The site on the Imm1 family immunity protein from Streptomycetaceae posed a mixed chemical problem: a binder had to cover aromatic and aliphatic side chains on the strands while accommodating the acidic loops around them.

Target sequence: MKSTMPPEKWHESNERQEDYAMAVILKVFGDPSVYLGSGGELERYLDDIFAKENQSGYVNLYFQLLWGEDIMIDNALAVGVDYDSGYGATLWWCDMGIAEEVFSSIGPDVADFVWVSWNPNPPEADPEIVADSGCPTFFNRVSAIPLGQVRSVVEEYFRVGTGFRPDGTEWAKGHFTGELYEEEG

The starting design was a 65-residue minibinder: GHFILDYKAGKLVFFFKFFVFENPHNVPLVEKKMEEILAIAKKEVSEEDYPEVRRQIQEMLDRIR

The two are predicted to dock like this:
Amino acid sequence: MKSTMPPEKWHESNERQEDYAMAVILKVFGDPSVYLGSGGELERYLDDIFAKENQSGYVNLYFQLLWGEDIMIDNALAVGVDYDSGYGATLWWCDMGIAEEVFSSIGPDVADFVWVSWNPNPPEADPEIVADSGCPTFFNRVSAIPLGQVRSVVEEYFRVGTGFRPDGTEWAKGHFTGELYEEEG
Amino acid sequence: GHFILDYKAGKLVFFFKFFVFENPHNVPLVEKKMEEILAIAKKEVSEEDYPEVRRQIQEMLDRIR
């Protein structure tokens, strides 16, 4: 077995590096799941989600970075998009195995928590962004960020490609439900 | 209010959600995965949290029927 071909368009890159680099894939969970292998594919996908002028309601998207054939979920970026308000929110998590490799200098306080977006200037009215339609649960009002920022966070997650928490928003500790982790002072 | 699961329990429920999201029309497959997840939960989740894990997972299954 010999050929590992990088995505054709994600770099106008040096061919030597392509022979040894693992291709980064962004999986979007669904039926069927979508697998995005380049910045161009991601751009087209996100254009469909974010550029629609007449959409109403909401959508929840779930992303995982893949490096080769790793099928076990070990990182996730979950996104709530609320078309009616123009706000969304993000949730990030990674498994301890990745955390140990990436966070060795940061410490354990990041690895056993879920992180949700945090906005220093949140909208006055709670947009009630759905975090999990099944129950449902909602992100807190202070997790609401403009849709352009949500898009930028997703783009960063793929572009950096390490599975680490994106810098495109501020973050607070949360739960898998999207709710804030409450600490008493 | 909403029952807040500890990290281990919450993670199992979160993983099942992704599986359901990928397989919303294959109830037998989802039922099999539910059995696998609950077996793990029985071993790893506290006796106190286990019933809520089971309830949330069953609710997700019920929504695709």

All structures and outcomes described here were computed, and none was measured. Each design was built from and compared with the best so far, called the reference. Swapped residues belong to the binder, and their contact partners to the target.

Glu22 to Ile, in helix 1, was predicted to be deleterious. The glutamate had formed a salt bridge with target Lys27, hydrogen-bonded to Ser33 and rested against Phe29. Isoleucine can make neither polar interaction, which may explain why the design could not be placed reliably.

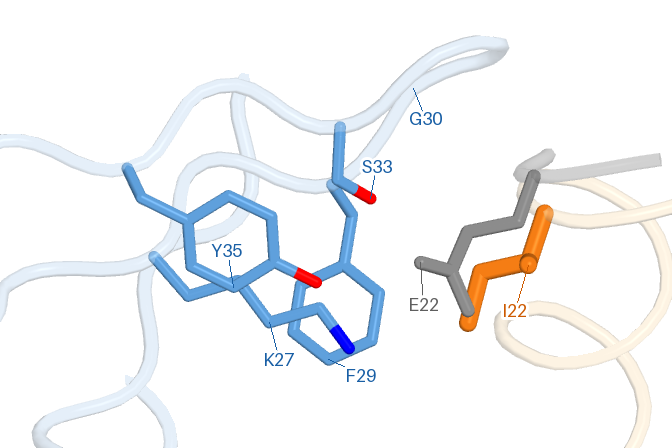
Glu22 to Ile near Lys27, Phe29 and Ser33, with the old side chain gray, the new one orange and target residues blue. Dashes in these pictures mark polar contacts in a single prediction; the description keeps to bonds found in a majority of the models.

Combining His2 to Tyr, Lys11 to Val, Phe18 to Met and His25 to Lys gave a far poorer predicted binder, with no dependable pose. Valine could not keep the salt bridge from Lys11 to target Asp95, and methionine replaced a ring lodged among Phe29, Tyr62, Ile73 and Ala76. This design alone could not apportion the loss.

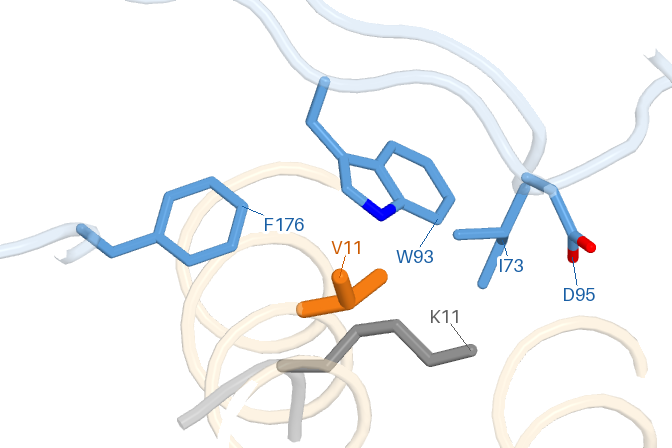
Lys11 to Val beside target Trp93, Asp95 and Phe176.

Arg63 to Lys, in helix 3, was predicted to be neutral. Lysine, also a hydrogen-bond donor, preserved the bond to the backbone of target Gly134, although the packing there was lost. The reference kept arginine.

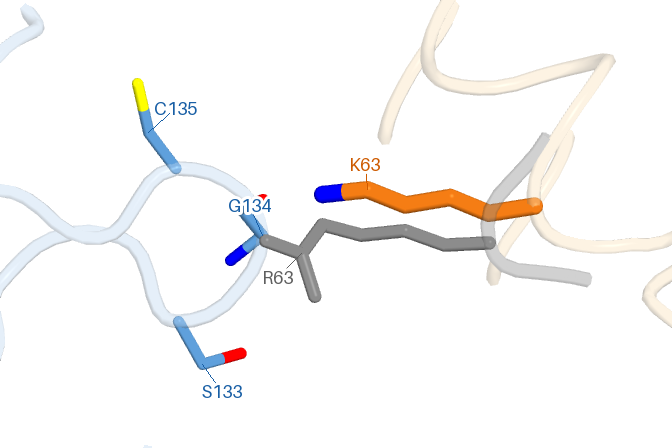
Arg63 to Lys with target Ser133, Gly134 and Cys135.

The calculation strongly disfavored His25 to Lys alone and found no convincing complex. This loop histidine had only grazed target Asp31, an acid that might have suited lysine, so the contacts did not explain the result. The swap could have sufficed to sink the earlier combination.

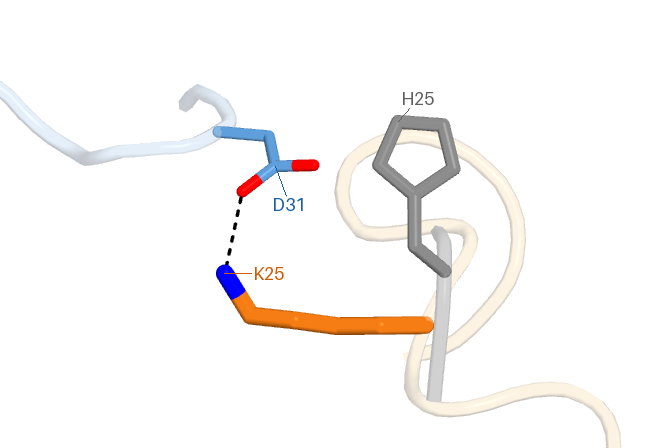
His25 to Lys next to target Asp31.

Lys11 to Arg, in helix 1, made little difference to the prediction. Arginine no longer lay against target Trp93 but retained the Asp95 salt bridge and the Phe176 contact, suggesting that either long cationic side chain could serve.

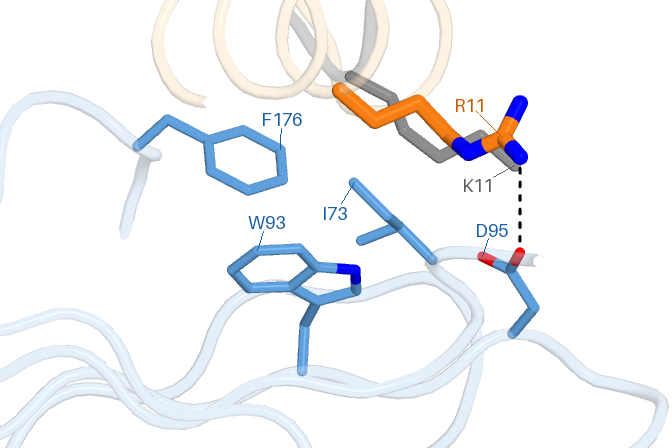
Lys11 to Arg among target Ile73, Trp93, Asp95 and Phe176.

Tyr7 to Glu, also in helix 1, was predicted to be highly deleterious, leaving the binding mode uncertain. The ring had packed against target Trp93, Asp112 and Phe176. Glutamate probably both forfeited that aromatic packing and brought a like charge toward Asp112.

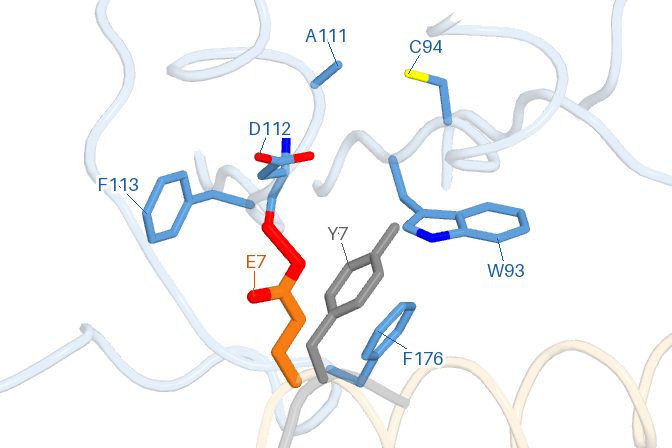
Tyr7 to Glu with target Trp93, Asp112, Phe113 and Phe176.

His2 to Ile, in the N-terminal loop, was neutral in the calculation. Contact with target Cys135 gave way to glancing approaches to Thr137 and Thr177, implying that the histidine had contributed little.

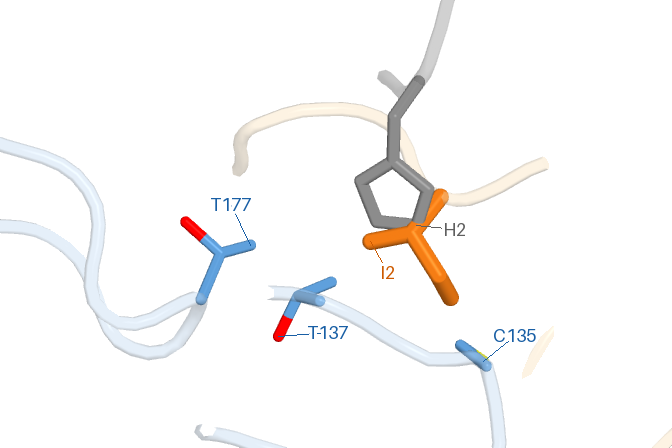
His2 to Ile near target Cys135, Thr137 and Thr177, with the old binder superimposed on the new pose.

A design carrying His2 to Tyr, Ile4 to Val, Lys17 to Glu and Glu22 to Asn was heavily disfavored by the calculation and had no reliable placement. In helix 1, Lys17 had paired with target Asp132, and Glu22 with target Lys27. Reversing one charge and removing the other was a plausible cause, though neither swap was isolated.

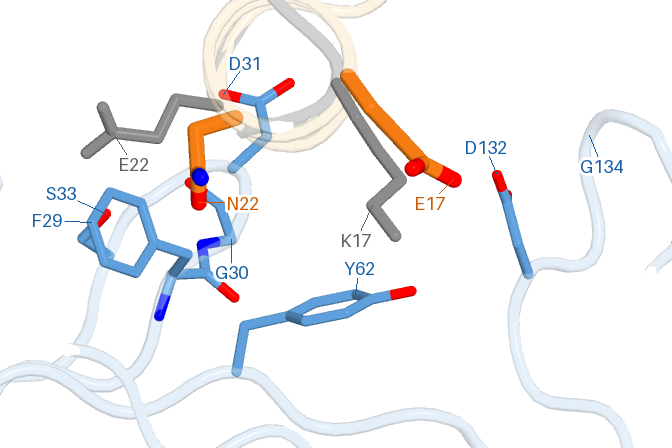
Glu22 to Asn and Lys17 to Glu, overlaid on the earlier pose, with target Phe29, Ser33, Tyr62 and Asp132.

Phe14 to Met, in helix 1, gave a far better predicted binder and became the reference. Phenylalanine had contacted only target Phe176, whereas methionine also reached Tyr62, and binder Tyr7 gained contact with Val114. The flexible side chain may have seated the helix better among the neighbors it had at this stage.

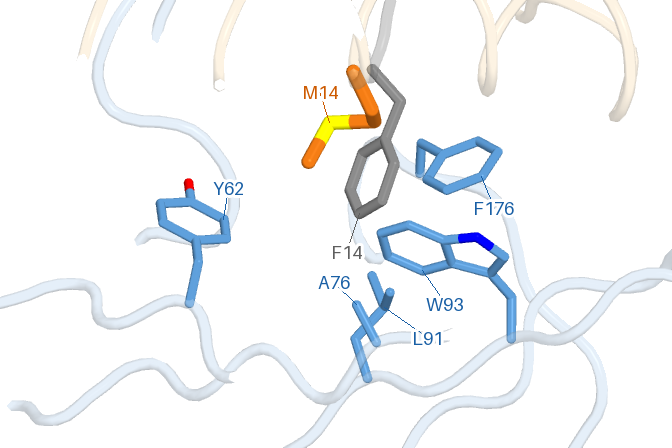
Phe14 to Met amid target Tyr62, Ala76, Trp93 and Phe176.

Together, Phe3 to Lys, Lys11 to Tyr, Phe21 to Val and Arg63 to Ala were predicted to be severely deleterious, and no trustworthy pose emerged. In the reference, Lys11 formed salt bridges with target Asp74 and Asp95, Phe21 leaned on Tyr62, and Arg63 bonded to the Gly134 backbone. Losing the charge at position 11 may have mattered, but the effects were not separable.

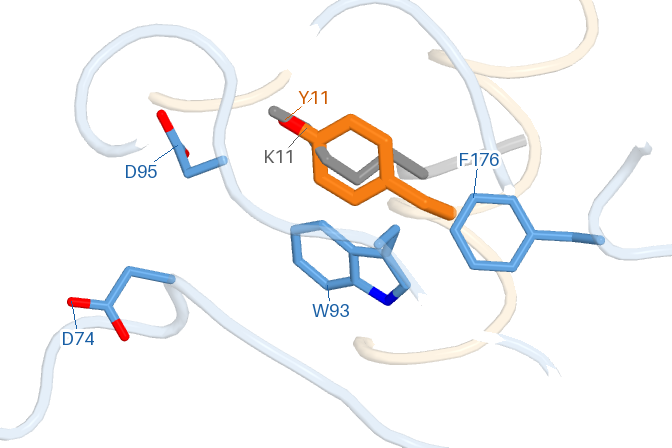
Lys11 to Tyr near target Asp74, Trp93, Asp95 and Phe176.

Phe21 to Ile, late in helix 1, was favored by the calculation and carried forward. Where the ring had touched only target Tyr62, isoleucine also met Phe29 and Gly30, and binder Lys17 gained a hydrogen bond to Tyr62. A less bulky residue perhaps fitted this edge of the site more easily.

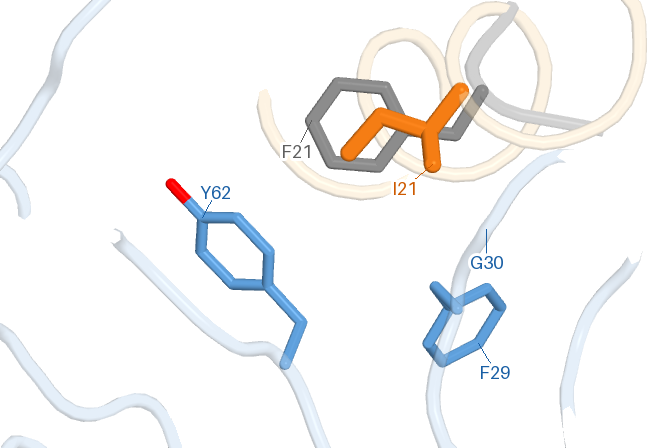
Phe21 to Ile with target Phe29, Gly30 and Tyr62.

The set of Phe3 to Arg, Met14 to Phe, Phe15 to Ile and Phe18 to Leu was predicted to be beneficial and became the reference. In helix 1, the restored Phe14 covered target Tyr62, Trp93 and Phe176, as methionine by then did, and added Ala76. Ile15 engaged Ile73 and Trp93, where its predecessor had lacked a consistent partner. Leu18 kept Phe29 and Tyr62 while trading Ala76 and Trp93 for Ile73. In the binder's N-terminal loop, Arg3 merely brushed Thr177, and His2 lost its contacts with Thr177 and Glu179. Smaller neighbors may have made room for a ring at position 14, but no single swap could be credited.

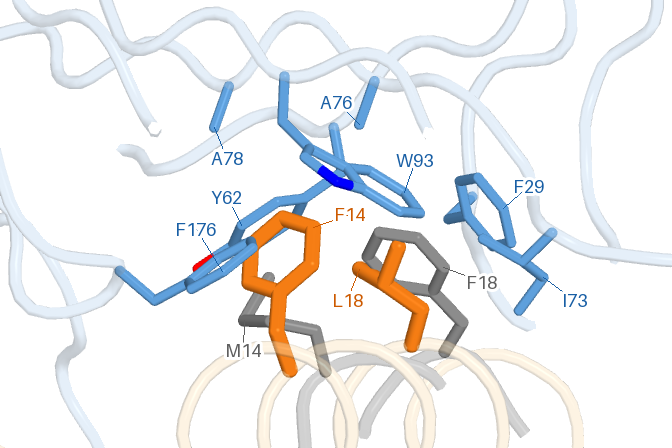
Met14 to Phe and Phe18 to Leu among target Phe29, Tyr62, Ile73, Ala76, Trp93 and Phe176.

Ile4 to Leu, Gly10 to Gln, Ile15 to Val and Glu22 to Asp jointly gave a comparable predicted binder and were not retained. Gln10, in helix 1, added hydrogen bonds to target His175 and the Phe176 backbone, while Leu4 lost Glu179 and Val15 lost Trp93, so gains and losses may have cancelled. Asp22, though shorter, maintained the interactions with Lys27 and Ser33.

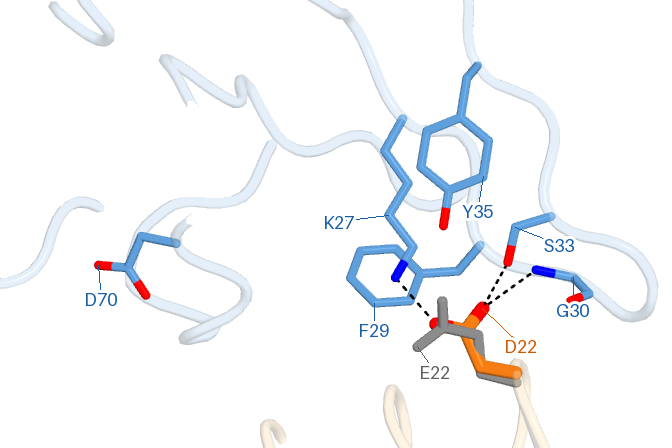
Glu22 to Asp beside target Lys27, Gly30, Ser33 and Asp70.

Arg63 to Tyr left the prediction essentially unchanged. Tyrosine made no persistent contact with the target, so the hydrogen bond from helix 3 to Gly134 appeared dispensable.

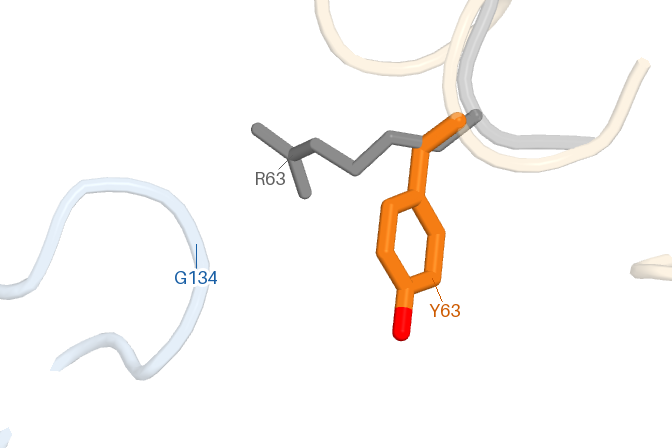
Arg63 to Tyr and target Gly134.

Ile4 to Leu alone was predicted to be neutral. Both isomers packed against target His175 from the N-terminal loop. Leucine gave up contact with Glu179, which instead accepted a hydrogen bond from binder His2.

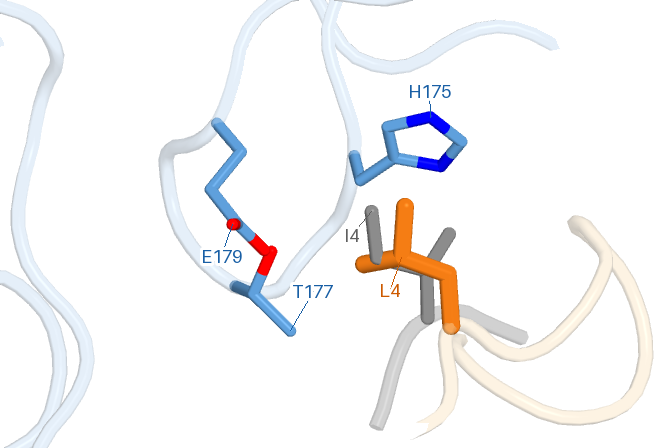
Ile4 to Leu near target His175, Thr177 and Glu179.

Ile21 to Gln was neither favored nor disfavored by the calculation, and isoleucine stayed. Glutamine touched only target Tyr62, so the contacts with Phe29 and Gly30 did not by themselves explain the earlier gain. Removing the bulky ring was the likelier reason.

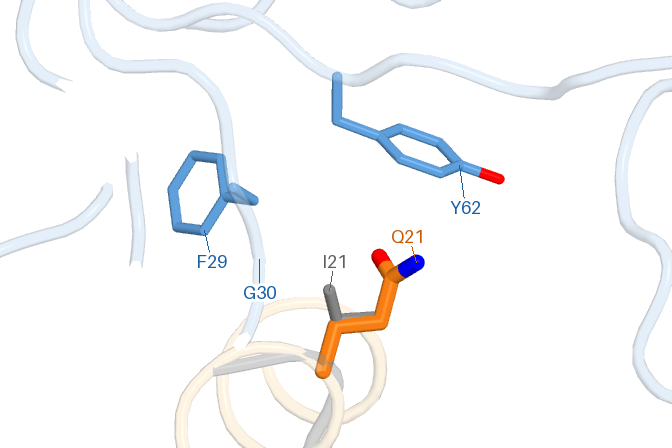
Ile21 to Gln with target Phe29, Gly30 and Tyr62.

The best design overall differed from the start by Phe3 to Arg, Phe15 to Ile, Phe18 to Leu and Phe21 to Ile. It was a far better predicted binder than the start, with a confidently modelled interface.

Final sequence: GHRILDYKAGKLVFIFKLFVIENPHNVPLVEKKMEEILAIAKKEVSEEDYPEVRRQIQEMLDRIR

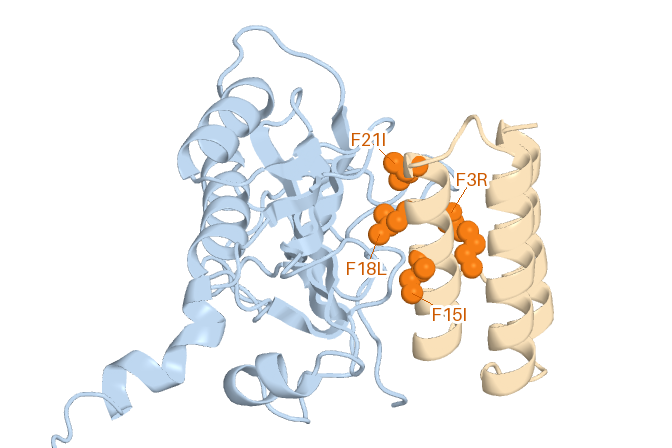
The final complex, with the target pale blue, the binder pale orange and side chains that differ from the start as orange spheres.

The predictions favored an interface carried by binder helix 1. Its core was an aromatic Tyr7 against target Trp93 and Phe176, and a hydrophobic residue at position 14 spanning Tyr62 and Phe176. Methionine served there among bulky neighbors, and phenylalanine alongside aliphatic Ile15 and Leu18. At position 21, isoleucine was preferred to phenylalanine, and glutamine did about as well. Around this core, the favored designs matched the target's charges, with lysine or arginine at 11 for Asp95, lysine at 17 for Asp132, and an acid at 22 for Lys27. Binder positions 2, 4 and 63 tolerated the single swaps tried. The calculation argued against glutamate at 7, isoleucine at 22 and lysine at 25 and, less certainly because the swaps came in groups, against losing the positive charge at 11 or 17.